The target was a squalene cyclase N-terminal domain-containing protein from lamiids: MDDGRITISAYDTAWIALIEDVNGSDNPQFPSSLQWIIDNQLPDGSWGEAHFCPYDRLLNTLACVIALKSWTTHEDKIAEGIAIIKTLLDMCKLENVESMICGFEVIFPALLERARNLGIEIPSDTPFVKEICAARDLKFERCSNRSKISLVCASREKL

The starting binder was a nanobody, numbered sequentially along its chain: EVQLVESGGGLVQAGGSLRLFCAASGFTFSLNIMAWLRQAPGKRREWVALIAFSGNTTYADSVKDRFTISRDNAKNTVSLQMNSLKPEDTAIYFCARADLNLDTLWGQGTQVTVSS

Modelled complex:
């Protein structure tokens, strides 16, 4: 239990940093979140908690790379992040699926799509990525078979 | 159809409290960042509070320690507890959703008026 303290997640911080100023384009609404990303890259080029979990590290790092790329800033940090993402993908095996956060199979493919649209080159034809997308599709089918289609399954294709 | 419906606005004395509610439908609520924004007469819209996927929150400096955002993923609701209200908090308050593509959807807004 975290004793009521809220731990700052690099993943959440990256999504907050992506939010544009509601009254003007081309500036982040929350520049302190973007600055946090700039200041908190780990020595190996990743972002994440001190306790290593490759699934969490992969999500955190990819989200932060996306945030920096979206604002076209700190290309050196982006390059380091991309390099470590390739290593992290090799570490992620489905036999350790219990280490994944809830919803990884939905979130990770959405981040990959965002990265691709930004011109970030991440290996997406690997066995791990293919297995995650298959797991997403199976989970989506089970949701539909359990009559929960209007909330979860209808939104899946628009992530 | 994606919809956001705010409620709970009203007139309150300075120093008082008010709780806003936002009901969401038509999207995967738990996978979206939810936020409150406000717009006072003659002023630009500003972000007030935001709650991310994992429940982490962030607040504008002007409302920090007075306002608390929370979400109930089972009920598809987000709320804003506003304490120690000041006249400068008078505004129309909007619930907003930021999806993974960062498309922002707004509700119709609810009026909060803080009298001195």
């Amino acid at each position: 239990m975290d004793d009521g303290r809220i731990t700052i997640s690099a993943y959440d911080t990256a999504w907050i940093a992506l939010i544009e100023d509601v009254n003007g384009s081309d500036n982040p609404q929350f520049p302190s979140s973007l600055q946090w990303i700039i200041d908190n890259q780990l020595p190996d080029g990743s972002w994440g908690e001190a306790h290593f979990c490759p699934y969490d590290r992969l999500l955190n790092t990819l989200a932060c790379v996306i945030a920096l790329k979206s604002w076209t800033t700190h290309e050196d940090k982006i390059a380091e992040g991309i390099a470590i993402i390739k290593t992290l993908l090799d570490m992620c095996k489905l036999e350790n699926v219990e280490s994944m956060i809830c919803g990884f199979e939905v979130i990770f493919p959405a981040l990959l799509e965002r990265a691709r649209n930004l011109g970030i080159e991440i290996p997406s034809d690997t066995p791990f990525v293919k297995e995650i997308c298959a797991a997403r599709d199976l989970k989506f089918e089970r949701c539909s078979n359990r009559s929960k289609i209007s909330l979860v399954c209808a939104s899946r294709e628009k992530l | 159809e994606v919809q956001l419906v705010e409620s709970g606005g009203g007139l309150v004395q300075a120093g008082g409290s008010l709780r806003l509610f936002c009901a969401a439908s038509g999207f995967t609520f738990s996978l979206n960042i939810m936020a409150w924004l406000r717009q006072a007469p003659g002023k630009r819209r500003e972000w007030v509070a935001l709650i991310a996927f994992s429940g982490n929150t962030t607040y504008a400096d002007s409302v920090k320690d007075r306002f608390t955002i929370s979400r109930d993923n089972a009920k598809n609701t987000v709320s804003l507890q506003m304490n120690s209200l000041k006249p400068e908090d008078t505004a129309i308050y909007f619930c907003a959703r930021a999806d993974l593509n960062l498309d922002t959807l707004w509700g119709q807004g609810t009026q909060v008026t803080v009298s001195s």

All structures and binding outcomes here were computed, and none was measured experimentally.

The first trial put asparagine in place of the binder's Leu31, in CDR1, and the variant was expected to fall short of the starting design in binding. Leucine had rested against the target's Val106 and Ile107, a nonpolar patch that probably suited an amide poorly. The variant could not be placed reliably, so its contacts were uncertain. The starting sequence remained the working design.

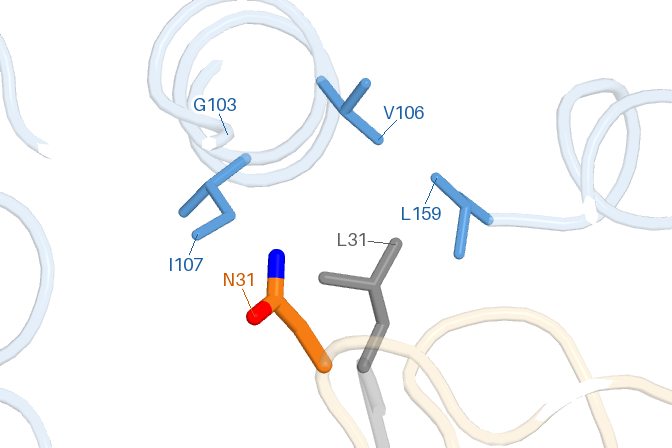
Asparagine (orange) in place of Leu31 (gray), overlaid on the earlier pose, with target Val106 and Ile107 among the residues in blue. Throughout, dashed lines are the polar contacts of just the one model drawn; the discussion ignores those that don't recur across predictions.

With glutamate in place of Ser54, in CDR2, predicted binding was much stronger. Serine had hydrogen-bonded to the target's Asp12. Glutamate hydrogen-bonded to target Ser9, touched Ser9, Tyr11 and Asp12, and bonded to Asp12 through its backbone. The pose shifted, and the backbones of binder Phe53 and Gly55 also bonded to Asp12, while two framework contacts with target Val22 were lost. The new backbone bonds may have mattered more than the side chain itself, whose negative charge lay close to that of Asp12. This variant became the working design.

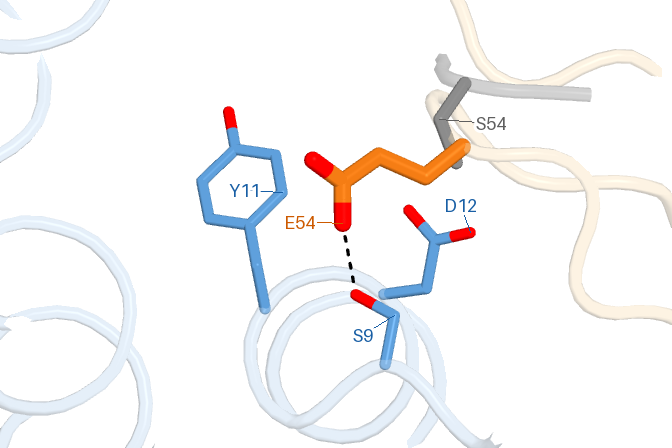
Glutamate in place of Ser54, with target Ser9, Tyr11 and Asp12.

Glutamine in place of Leu102, in CDR3, left modelled affinity greatly diminished. Leucine had nestled against the target's Trp15, Leu18 and Arg114, whereas glutamine found no lasting partner and the binder shifted. This largely nonpolar surface appeared to need a hydrophobic side chain.

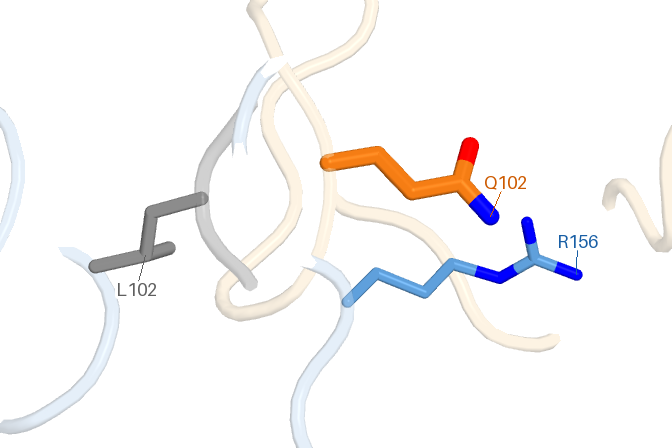
Glutamine in place of Leu102, with the old binder overlaid on the new pose near target Arg156.

The variant with valine in place of Leu102 behaved as a severely compromised binder in the predictions. Valine also lost leucine's contacts, and the pose moved. Being hydrophobic was apparently insufficient: valine is shorter and branches closer to the backbone, so it probably could not reach.

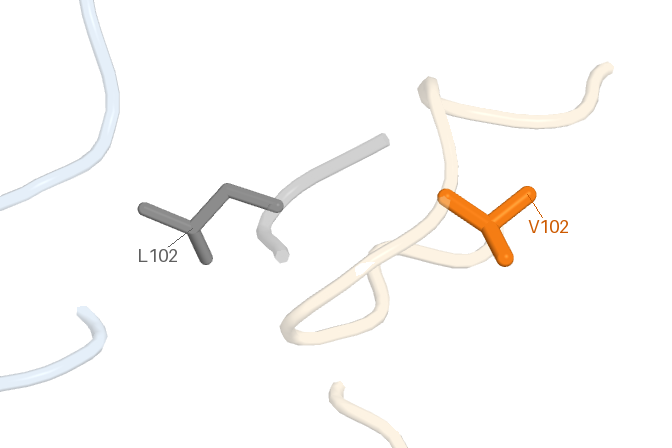
Valine in place of Leu102, with the old binder overlaid on the new pose and no target residue near enough to draw.

Given threonine in place of Leu31, the binder was expected to fall far short of the working design. The contacts with target Val106 and Ile107 disappeared, as did the one between binder Glu54 and target Tyr11. Like asparagine, threonine offers less nonpolar surface than leucine, a plausible reason for both losses.

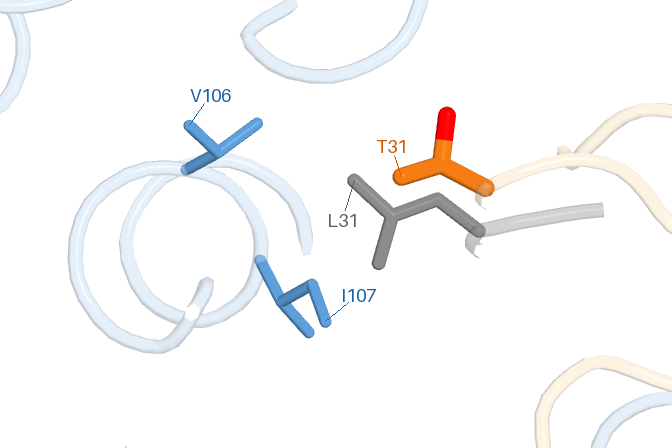
Threonine in place of Leu31, with target Val106 and Ile107.

Computed binding with alanine in place of Thr58, in CDR2, was stronger. Threonine had touched only the target's Phe30, while alanine met both Phe30 and Ile16. Binder Asn56 also regained an earlier hydrogen bond to the backbone of target Thr7. Removing a branched, partly polar side chain may have let these hydrophobic surfaces settle together. The mutation joined Glu54 in the working design.

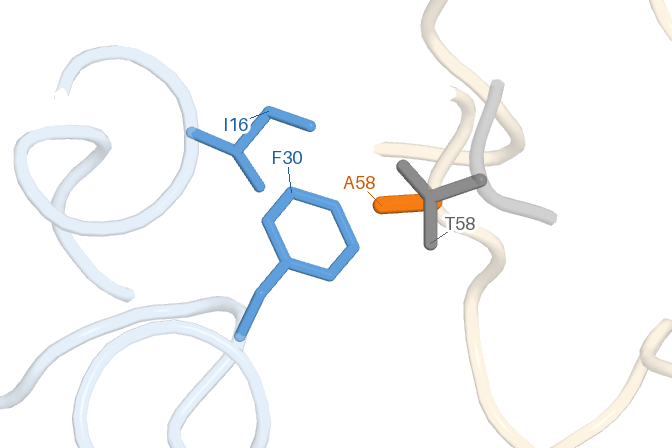
Alanine in place of Thr58, with target Ile16 and Phe30.

On this background, glutamine in place of Leu102 sharply diminished predicted affinity. The contacts with target Trp15, Leu18 and Arg114 vanished again, and binder Leu100 lost hold of target Ile107 and Ala110, suggesting that Leu102 helped seat its neighbour.

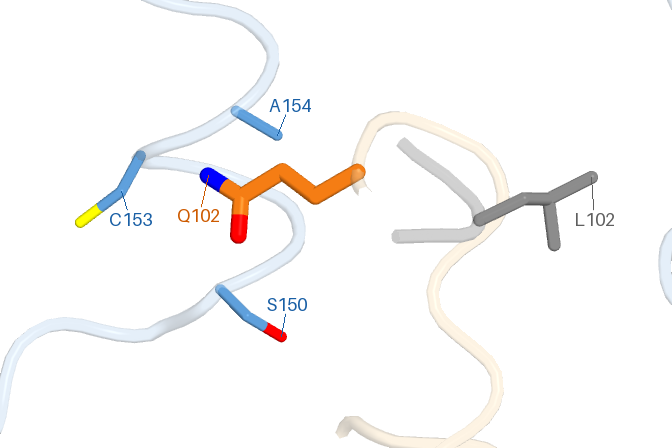
Glutamine in place of Leu102, with the old binder overlaid on the new pose near target Ser150, Cys153 and Ala154.

With isoleucine in place of Ala98, in CDR3, the variant was modelled as an improved binder. Alanine had made no consistent contact, but isoleucine reached the target's Ile19. The pose shifted and binder Ile33 left target Trp15, a cost that the new hydrophobic contact seemingly outweighed. Ile98 was carried forward with Glu54 and Ala58.

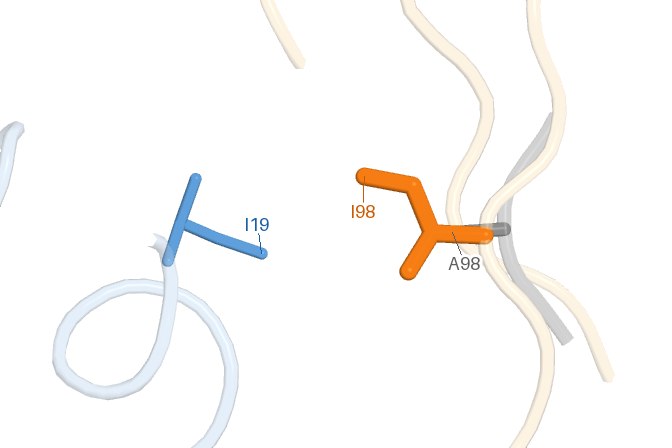
Isoleucine in place of Ala98, with target Ile19.

Given methionine in place of Leu102, the variant was expected to roughly equal the working design in binding. Methionine kept the contacts with target Trp15, Leu18 and Arg114 and added Ile19. Its long, nonpolar chain plausibly supplied what glutamine and valine could not, but the extra contact brought no clear gain, and leucine stayed.

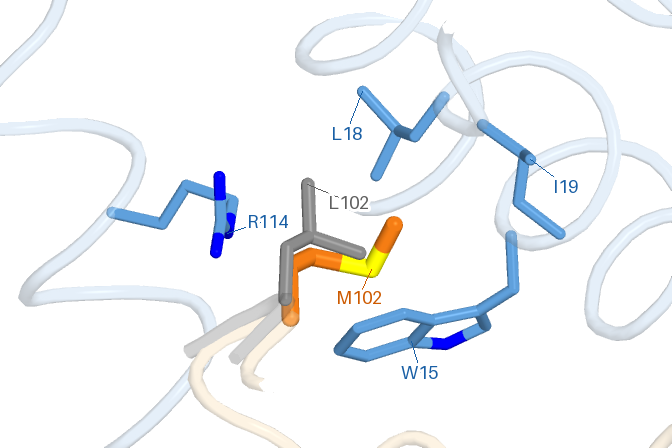
Methionine in place of Leu102, with target Trp15, Leu18, Ile19 and Arg114.

Predicted binding with serine in place of Leu100, in CDR3, was weaker. Leucine had covered the target's Trp15, Ile107 and Ala110. Serine made only a backbone hydrogen bond to target Arg114, while binder Asn101 lost its own bond to that residue. Trading one hydrogen bond for another probably did little to repay the lost hydrophobic packing.

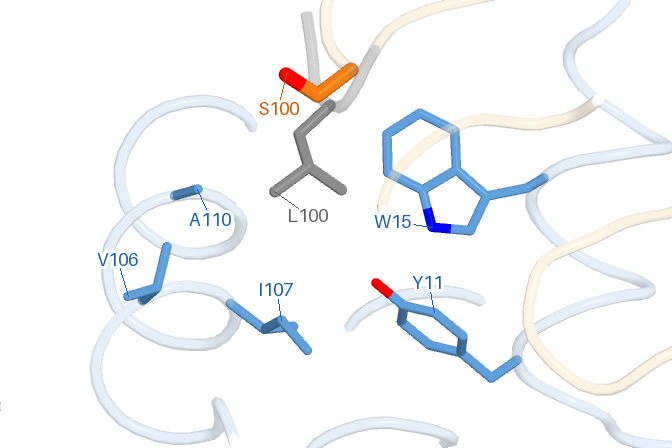
Serine in place of Leu100, with target residues including Trp15, Ile107 and Ala110.

Glutamine in place of Leu102, now tried alongside Ile98, left computed affinity far lower. Glutamine again held none of leucine's contacts. As the pose shifted, binder Ala58 lost target Ile16 and binder Ile98 lost target Ile19, so those recently acquired contacts seemed to depend on a well-anchored position 102.

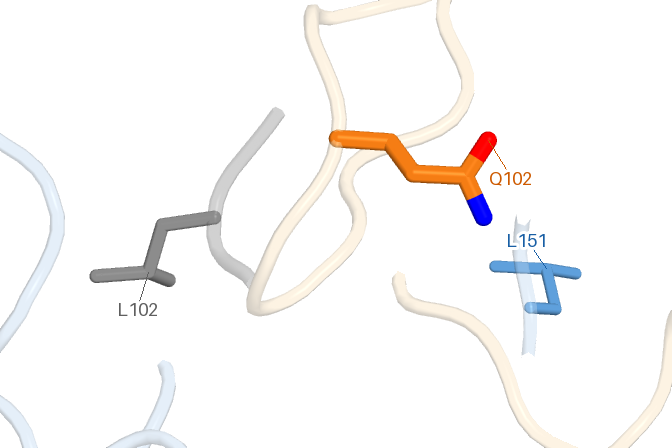
Glutamine in place of Leu102, with the old binder overlaid on the new pose near target Leu151.

The variant with aspartate in place of Leu102 was predicted to be a much poorer binder. Aspartate made no stable contact, the pose moved, and binder Phe53, Ala58 and Leu100 each lost a packing partner, although a few contacts formed elsewhere. Target Arg114 might have offered a salt bridge, but none appeared. A short, charged group was probably too costly to bury beside the target's Trp15 and Leu18.

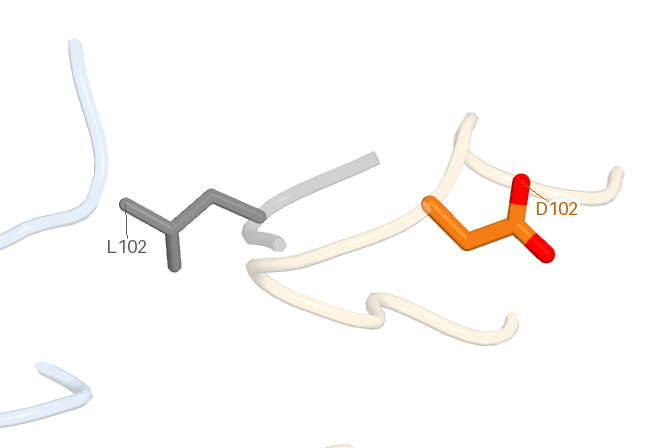
Aspartate in place of Leu102, with the old binder overlaid on the new pose and no target residue within drawing range.

Given aspartate in place of Thr28, in CDR1, binding was expected to roughly match that of the working design. Threonine had only grazed the target's Leu151, and aspartate made no persistent contact in a shifted pose. There was apparently little to lose here, and the mutation was not kept.

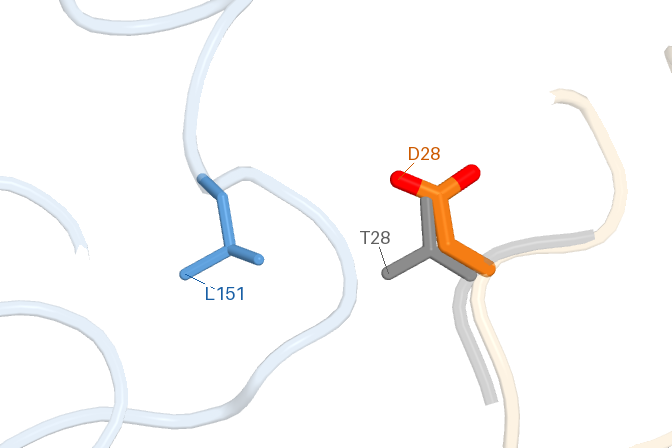
Aspartate in place of Thr28, with target Leu151.

With leucine in place of Phe53, in CDR2, modelled binding was weaker. Leucine preserved the contact with target Tyr11 and the backbone bond to target Asp12, but no longer touched target Trp15. The broad phenyl ring was probably better able to span the two aromatic residues.

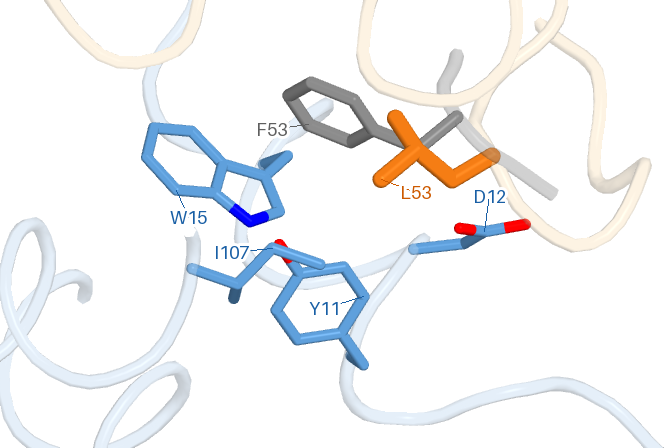
Leucine in place of Phe53, with target Tyr11, Asp12, Trp15 and Ile107.

Tryptophan in place of Ala52, in CDR2, greatly reduced predicted affinity. Alanine's methyl group had sat against the target's Asp12 and Ile16. No dependable pose emerged for the variant, so crowding by the large indole ring was a likely explanation rather than a visible one.

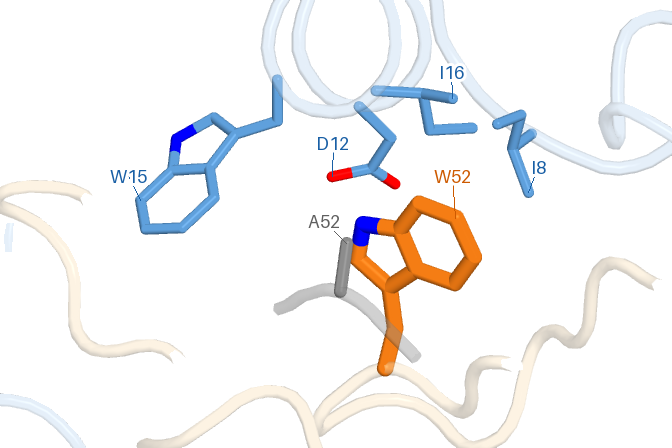
Tryptophan in place of Ala52, with target Ile8, Asp12, Trp15 and Ile16.

The variant with valine in place of Thr28 behaved, in the predictions, as a binder about equivalent to the working design. The faint contact with target Leu151 gave way to no regular contact. With charged and nonpolar replacements both tolerated, this position looked peripheral, and threonine stayed.

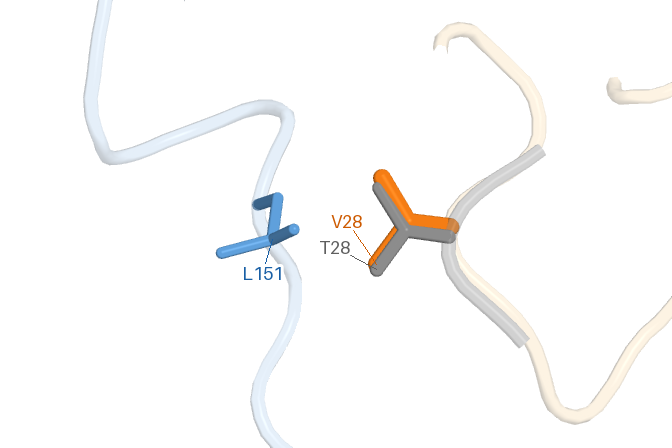
Valine in place of Thr28, with target Leu151.

Given alanine in place of Glu54, the variant was expected to bind about as well as the working design. It lost the hydrogen bond to target Ser9, kept the backbone bond to target Asp12 and touched target Leu159. Either the Ser9 bond contributed little, or relief from charge repulsion near Asp12 offset its loss. The contacts did not fully explain the earlier large gain over serine. Glu54 was retained.

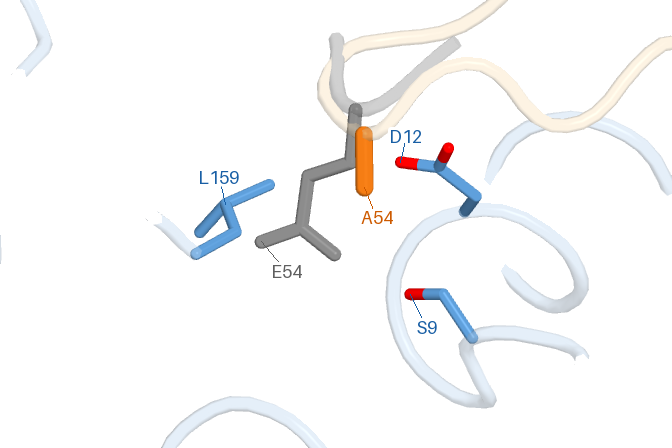
Alanine in place of Glu54, with target Ser9, Asp12 and Leu159.

Computed binding with histidine in place of Ala52 was much weaker. As with tryptophan, the binder could not be positioned with confidence. Both results suggested that the space beside target Asp12 and Ile16 had room for a methyl group but not a ring.

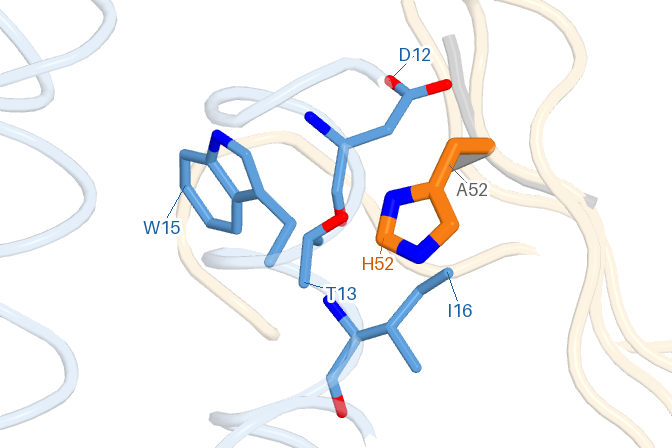
Histidine in place of Ala52, overlaid on the earlier pose, with target Asp12, Thr13, Trp15 and Ile16.

The best design overall carried glutamate in place of Ser54, alanine in place of Thr58 and isoleucine in place of Ala98. It was predicted to bind far better than the starting nanobody, with a confidently modelled interface.

Its sequence was: EVQLVESGGGLVQAGGSLRLFCAASGFTFSLNIMAWLRQAPGKRREWVALIAFEGNTAYADSVKDRFTISRDNAKNTVSLQMNSLKPEDTAIYFCARIDLNLDTLWGQGTQVTVSS

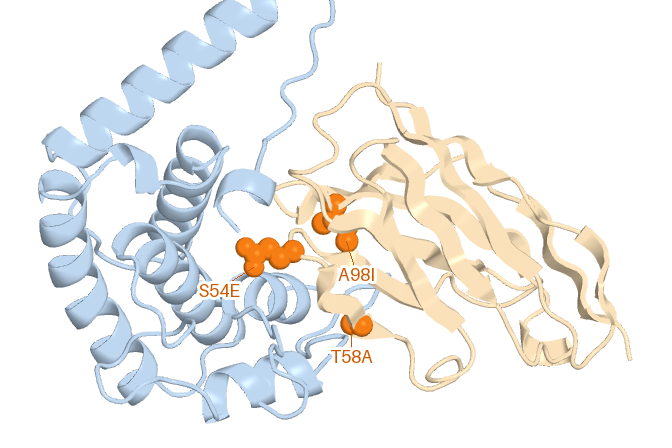
The final complex, with the target pale blue, the binder pale orange and the mutated side chains Glu54, Ala58 and Ile98 as orange spheres.

The predictions favored a binder that covered the target's helices with well-fitted hydrophobic side chains. Binder position 102 needed leucine or methionine against target Trp15, Leu18 and Arg114. Leucines at binder positions 31 and 100 covered the target's Val106, Ile107 and Ala110 between them, isoleucine at 98 reached target Ile19, and phenylalanine at 53 bridged target Tyr11 and Trp15. Small alanines suited binder positions 52 and 58, beside target Ile16. The CDR2 backbone supplied hydrogen bonds to target Asp12, with glutamate or alanine serving at 54, while position 28 tolerated both replacements tried. The changes to avoid were rings at 52, polar residues at 31, 100 or 102, and smaller hydrophobic side chains at 53 or 102.